Side-chain replacements in a nanobody against a bacterial DUF2442 domain-containing protein

The surface covered by the nanobody, on a bacterial DUF2442 domain-containing protein, spanned helices, strands and their connecting loops, and mixed hydrophobic side chains with polar and charged ones. All structures were computer models, and all effects on binding were predicted from them rather than measured.

The target sequence was: MNIIKRVKPLPNFQIELTYSDGEAILVDFKPVIAQGGVFSRLSDPDLFNQVKAGGDGRYIEWPNGVDFCADALRRQAEQKV

The starting nanobody was: QVQLQESGGGLVQAGGSLRLSCAASGSISSISAMGWYRQAPGKLRELVAAITGRGITDYADSVKGRFTISRDNAKNTVYLQMNSLKAEDTAVYYCNAHDYDLPLGPGYWGQGTQVTVSS

Structure prediction before any mutation:
């Protein structure tokens, strides 16, 4: 079970996620935003930058209710390496 | 994989109501956010309503107070109740869903259902 300890929004719709084991990943959200839907609202940088860890590090979330699972994000990022 | 099937579209008089349904099948326990989009000819696709896995709803300003999105957890189905329909609501309505297990992967779109509001 992966636990996110730090969420750092970065320019160009990227987020650095640091997990409890000290590993960090960089996630690019541009493709997700480009798909549209509820995620298209994240194209507003003011909303995007309000991302926070939720559920004691079990997901990341935005104020509009969008969330992403910590395990799923890490698993997908590792597949791209 | 998730497959989306829209239903409930059709022709309706202005002031009338329709209820759209979007049934998800396949890996349905992993769907996070679902929503409805519409596109009229010559226009950009726009958000109509969305509901997250935690039940938080989002609506376009043009439909607030008239449309209601809801989710049937037992059937992994979302509904769009459209009341007080106007000619400007005429569009193809698309269901959209996102896979919670593949957050960075492609989302899923239905084929669309036509809604036509006559005066």
């Amino acid at each position: 079970m992966n636990i996110i300890k730090r969420v750092k929004p970065l320019p160009n719709f990227q987020i650095e996620l640091t997990y409890s084991d000290g590993e960090a990943i960089l996630v690019d959200f541009k493709p997700v935003i480009a798909q549209g839907g509820v995620f298209s609202r994240l194209s507003d940088p003011d909303l995007f930058n309000q991302v926070k860890a939720g559920g004691d590090g079990r997901y990341i979330e935005w104020p509009n209710g969008v969330d992403f699972c910590a395990d799923a994000l890490r698993r997908q990022a590792e597949q791209k390496v | 994989q998730v497959q989306l099937q829209e239903s409930g579209g059709g022709l309706v008089q202005a002031g009338g109501s329709l209820r759209l349904s979007c049934a998800a099948s396949g890996s349905i326990s992993s769907i996070s956010a679902m929503g409805w989009y519409r596109q009229a000819p010559g226009k950009l696709r726009e958000l109509v309503a969305a509901i997250t896995g935690r039940g938080i709803t989002d609506y376009a300003d043009s439909v607030k107070g008239r449309f209601t999105i809801s989710r049937d957890n037992a059937k992994n189905t979302v509904y769009l109740q459209m009341n007080s329909l106007k000619a400007e609501d005429t569009a193809v309505y698309y269901c959209n869903a996102h896979d919670y297990d593949l957050p960075l992967g492609p989302g899923y779109w239905g084929q669309g259902t036509q809604v036509t509001v006559s005066s």

Residues were numbered sequentially along each chain, not by an antibody scheme. Each variant was made from the best design so far, termed the parent, and compared with it.

The first variant, Asp101→Ser + Pro103→Phe, altered CDR3, where Asp101 formed a salt bridge with target Arg75 and Pro103 lay against target Phe68, Ala72, Leu73 and Gln76. Its predicted effect was to strengthen binding, and it became the parent. Ser101 gave up the salt bridge but kept a backbone hydrogen bond to Arg75, while Phe103 extended to target Val27, Phe29 and Val32. Filling this hydrophobic pocket probably helped, although neither replacement was tested alone.

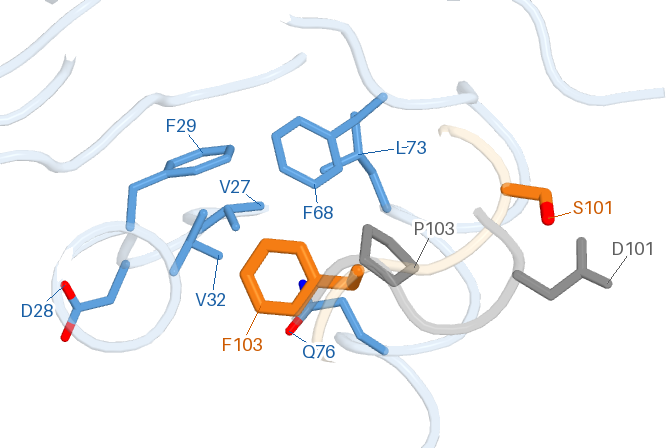
Asp101→Ser + Pro103→Phe is shown with target Val27, Phe29, Val32 and Phe68, with old side chains gray, new ones orange and target residues blue. Dashes in these pictures mark polar contacts in a single prediction; only those that persist from model to model count as bonds in the text.

Ser32→Tyr changed a CDR1 residue that had just acquired a hydrogen bond to target Asp67. When it was introduced, predicted binding declined, and the parent was kept. The variant could not be placed reliably on the target, so crowding by the larger ring remained a conjecture.

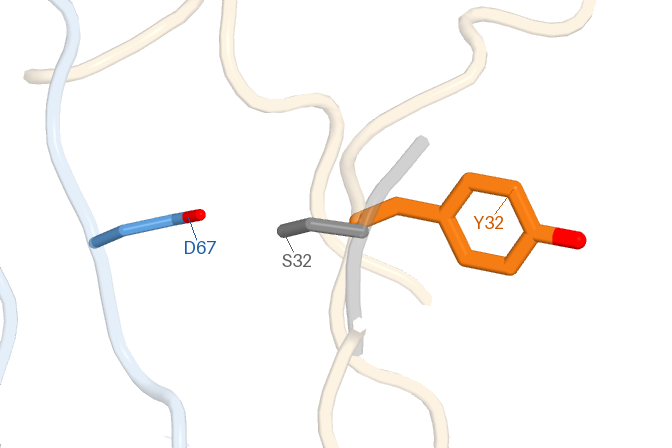
Ser32→Tyr is overlaid on the parent's pose beside target Asp67.

His98→Val replaced a CDR3 residue that touched target Val38, Phe39 and Phe68 and hydrogen-bonded to Asp67. The variant showed a loss in computed affinity and was discarded. Its binding geometry was uncertain, but valine's short, nonpolar side chain could not have reproduced histidine's hydrogen bonding.

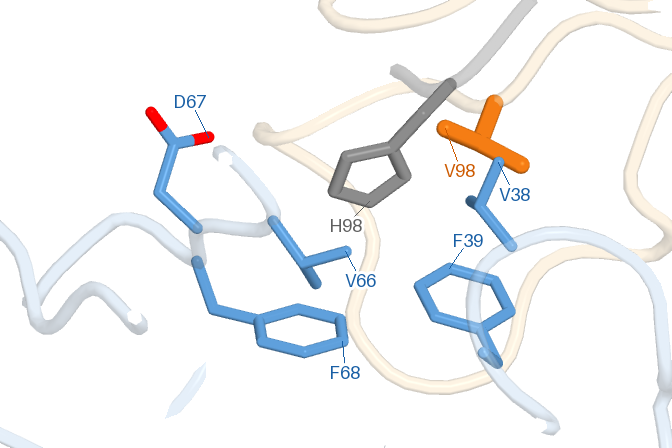
His98→Val is shown with target Val38, Phe39, Asp67 and Phe68.

Ala33→Leu + Tyr59→Trp involved a CDR1 alanine with no consistent target contact and a CDR2 tyrosine whose backbone bonded to target Arg41. The pair greatly strengthened predicted binding and was carried forward. Leu33 reached target Val38 and Gly65, whereas Trp59 simply kept the backbone bond. Binder Leu47 also met target Val38, and binder Asp58 engaged target Asn64, suggesting a closer fit across this patch.

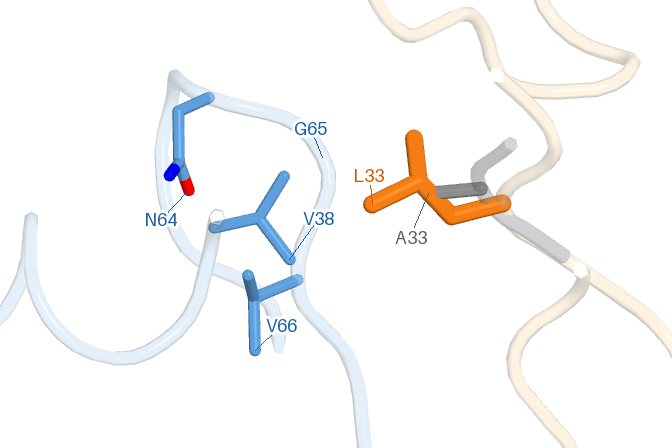
Ala33→Leu is shown with target Val38, Asn64, Gly65 and Val66.

In Ile56→Ser + Tyr100→Val, the original CDR2 isoleucine rested on target Asn64 and Gly65. The CDR3 tyrosine covered target Tyr59, Asp67, Phe68 and Cys69, pairing its backbone with that of Cys69. With both replacements in place, modelled binding fell sharply, and neither was kept. The shorter side chains only grazed the target and the Cys69 bond disappeared, so lost packing and backbone pairing were the likely causes.

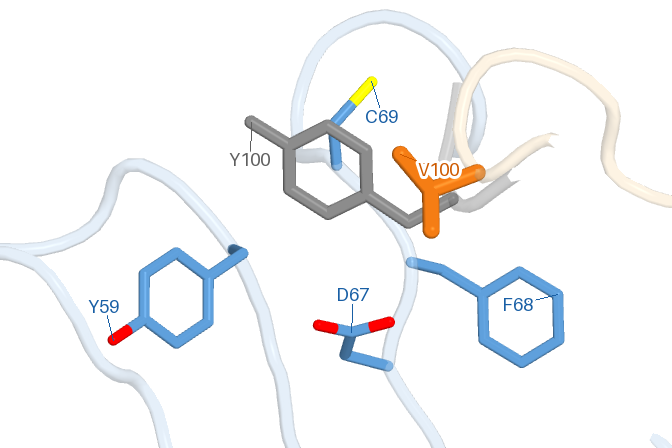
Tyr100→Val is shown with target Tyr59, Asp67, Phe68 and Cys69.

Leu102→Val shortened a CDR3 residue in marginal contact with target Phe68 and Ala72. The variant registered a gain in predicted affinity and became the parent. Valine touched the same residues just as lightly, leaving the gain unexplained by the contacts.

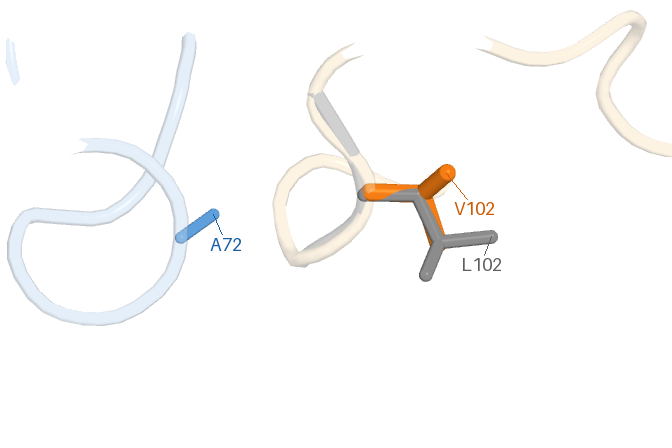
Leu102→Val is shown beside target Ala72.

Leu104→Ala trimmed a CDR3 side chain lying on the target helix at Pro31, Val32 and Gln35. It left predicted binding about as it was, and the parent stood. Alanine only brushed the helix, and binder Arg54 lost its salt bridge to target Asp67, implying that neither interaction contributed much.

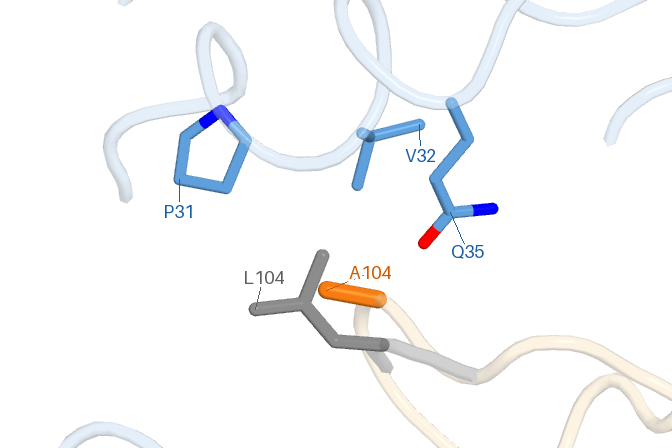
Leu104→Ala is shown with target Pro31, Val32 and Gln35.

Tyr100→Val + Phe103→Pro exchanged two CDR3 rings, one lying along target Asp67 to Cys69 and the other occupying the hydrophobic pocket. When both were replaced, predicted binding declined steeply, and the variant was rejected. No dependable model of the complex emerged, but removing two broad packing surfaces was a plausible explanation.

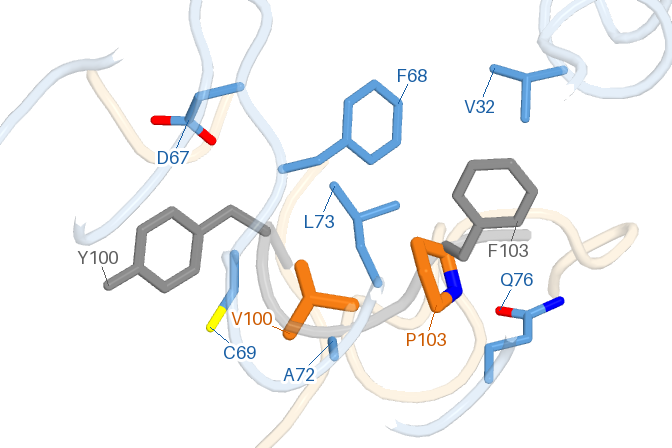
Tyr100→Val + Phe103→Pro is shown with target Val32, Asp67, Phe68, Cys69 and Leu73.

Thr52→Gln + Asp58→Gln altered CDR2, where Thr52 touched target Gly65, and Asp58 contacted target Val38 and Asn64 and formed a salt bridge with Arg41. Computed affinity was essentially unchanged, and the parent was retained. Gln52 hydrogen-bonded to target Asp67 and the Gly65 backbone, and Gln58 to the backbones of Val38 and Asn64. These bonds may have offset the lost charge pair.

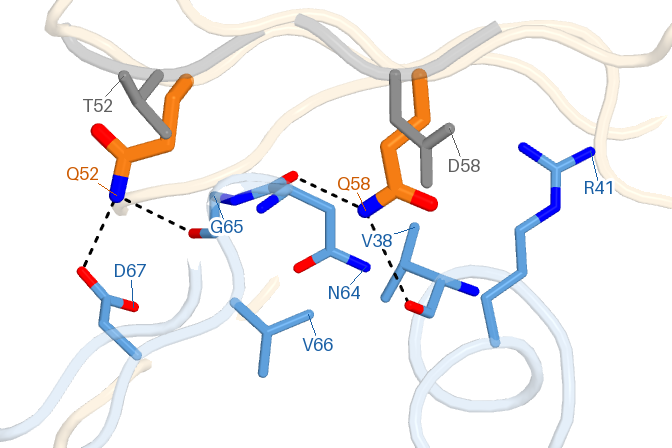
Thr52→Gln + Asp58→Gln is shown with target Val38, Arg41, Asn64, Gly65 and Asp67.

Asp58→Gln + Leu104→Ile again removed the charge facing target Arg41, and reshaped the side chain on target Pro31, Val32 and Gln35. The pair made little difference to predicted binding and was not adopted. Isoleucine preserved the helix contacts, while glutamine again bonded to the target backbone, apparently an adequate substitute for the salt bridge.

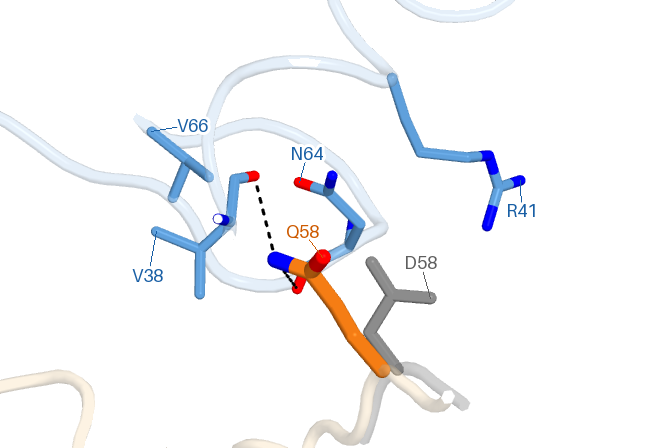
Asp58→Gln is shown with target Val38, Arg41, Asn64 and Val66.

Leu33→Met + Leu104→Met replaced one leucine against target Val38, Gly65 and Val66 and another against the helix bearing Pro31. With the methionines introduced, modelled binding held steady, and the parent remained. Each touched the same residues as its predecessor, suggesting that both sites accepted a more flexible hydrophobic chain of similar size.

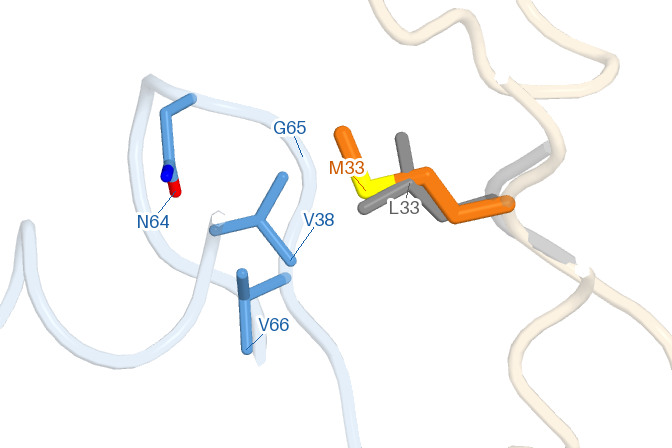
Leu33→Met is shown with target Val38, Gly65 and Val66.

Leu104→Phe + Gly105→Ala changed the helix-facing leucine and the adjacent glycine, whose backbone bonded to target Gln35. The variant showed a loss in predicted affinity and was set aside. Phe104 lacked the contact with target Val32, while Ala105 retained the backbone bond. Either the ring's bulk or the loss of glycine's conformational freedom could have disturbed the loop.

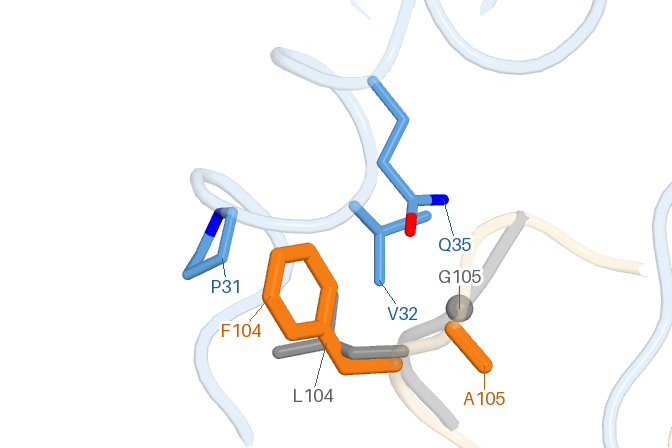
Leu104→Phe + Gly105→Ala is shown with target Pro31, Val32 and Gln35.

Trp59→Tyr + Leu104→Ala reverted the residue whose backbone bonded to target Arg41 and again shortened the helix-facing leucine. It left expected binding much the same, and the parent was kept. The backbone bond persisted, and Ala104 skimmed target Val32 and Gln35. Since Leu104→Ala alone had been neutral, tryptophan appeared dispensable, pointing to Leu33 as the main source of the earlier large gain.

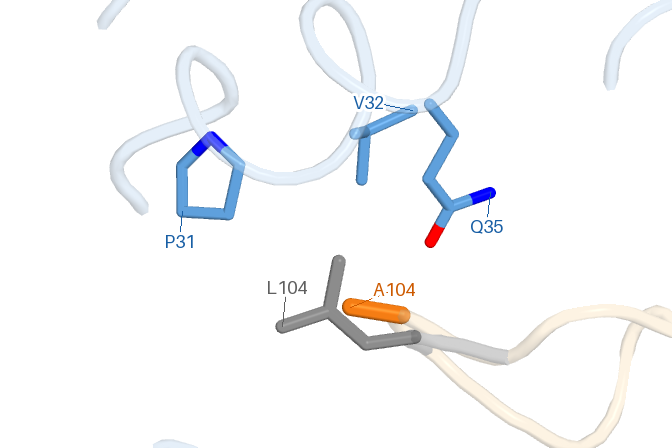
Leu104→Ala is shown beside target Pro31, Val32 and Gln35.

Asp58→His + Phe103→Tyr replaced the partner of target Arg41 and added a hydroxyl to the ring in the hydrophobic pocket. When these entered the parent, predicted binding declined, and both were dropped. His58 held Arg41 by a hydrogen bond instead of a salt bridge. Tyr103 bonded to the backbone of target Asp28 but lost contact with Phe29, Phe68 and Leu73. The hydroxyl may have displaced the ring, although the two effects were not separated.

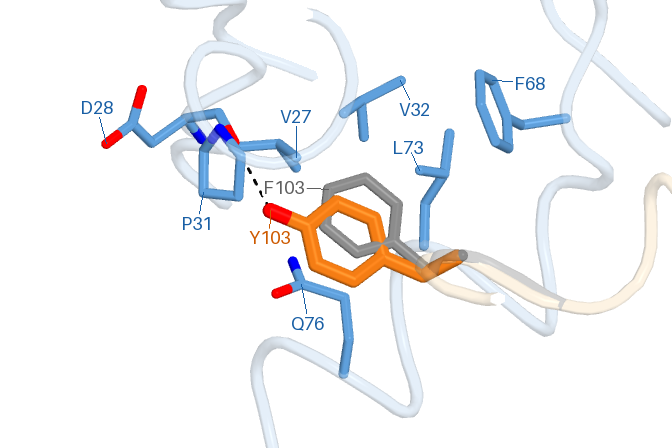
Phe103→Tyr is shown with target Val27, Asp28, Val32, Phe68 and Leu73.

Tyr100→Arg + Leu104→Phe changed the residues lying along the target's Asp67 strand and Pro31 helix, respectively. The variant showed no clear change in computed affinity and was not carried forward. Arg100 preserved tyrosine's packing and backbone bond, and formed a salt bridge with target Asp67 as binder Arg54 lost its own. Reach thus seemed more important than aromaticity at position 100. The tolerance of Phe104 here also cast suspicion on Ala105 in the earlier loss.

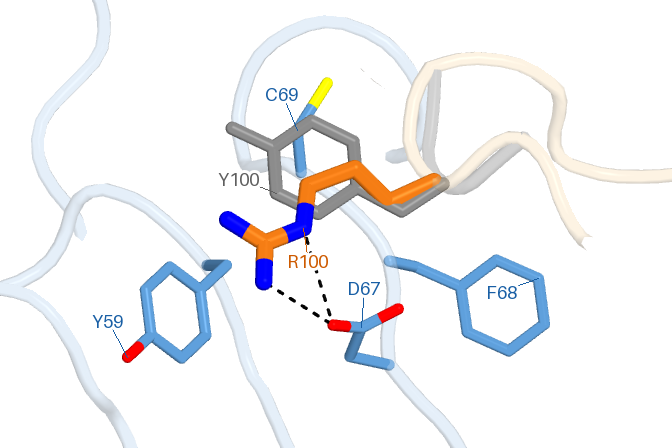
Tyr100→Arg is shown with target Tyr59, Asp67, Phe68 and Cys69.

Asp58→Trp put a large ring where aspartate had engaged target Val38, Arg41 and Asn64. Its predicted effect was to weaken binding, and the parent stood. Trp58 touched only Arg41, without a salt bridge, and binder Trp59 lost its backbone bond to that arginine. The indole was probably too bulky for a polar site that had accepted glutamine.

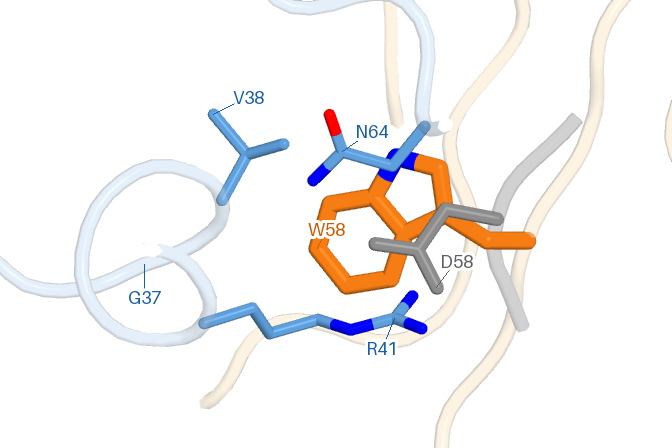
Asp58→Trp is shown with target Gly37, Val38, Arg41 and Asn64.

The best design overall carried Ala33→Leu + Tyr59→Trp + Asp101→Ser + Leu102→Val + Pro103→Phe. It was predicted to bind far better than the starting nanobody, and its interface was modelled with confidence.

Its sequence was: QVQLQESGGGLVQAGGSLRLSCAASGSISSISLMGWYRQAPGKLRELVAAITGRGITDWADSVKGRFTISRDNAKNTVYLQMNSLKAEDTAVYYCNAHDYSVFLGPGYWGQGTQVTVSS

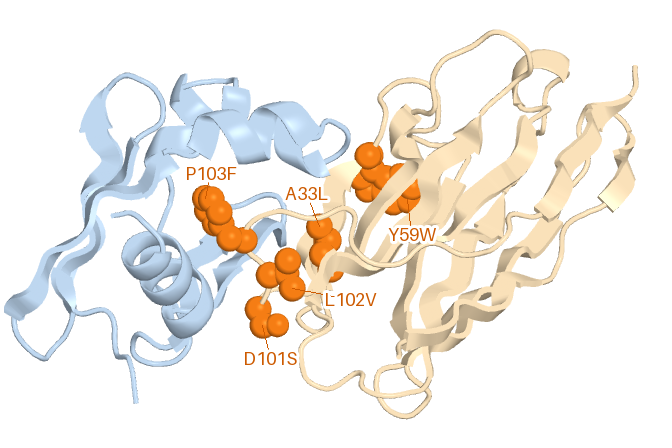
The final complex is shown with the target pale blue, the binder pale orange and side chains differing from the start as orange spheres.

Taken together, the predictions favored a binder with phenylalanine at 103 in the target's hydrophobic pocket, leucine or methionine at 33 against target Val38, Gly65 and Val66, and a long side chain, tyrosine or arginine, at 100 along target Asp67 to Cys69. Around these, they favored binder Ser32 and His98 as hydrogen-bond partners for target Asp67, aspartate or glutamine at 58 near target Asn64, and valine over leucine at 102. Binder position 104 was permissive, and 59 accepted either ring tried. The predictions argued against tyrosine at 32, valine at 98 and tryptophan at 58 and, from paired replacements only, against valine at 100, proline or tyrosine at 103 and alanine at 105.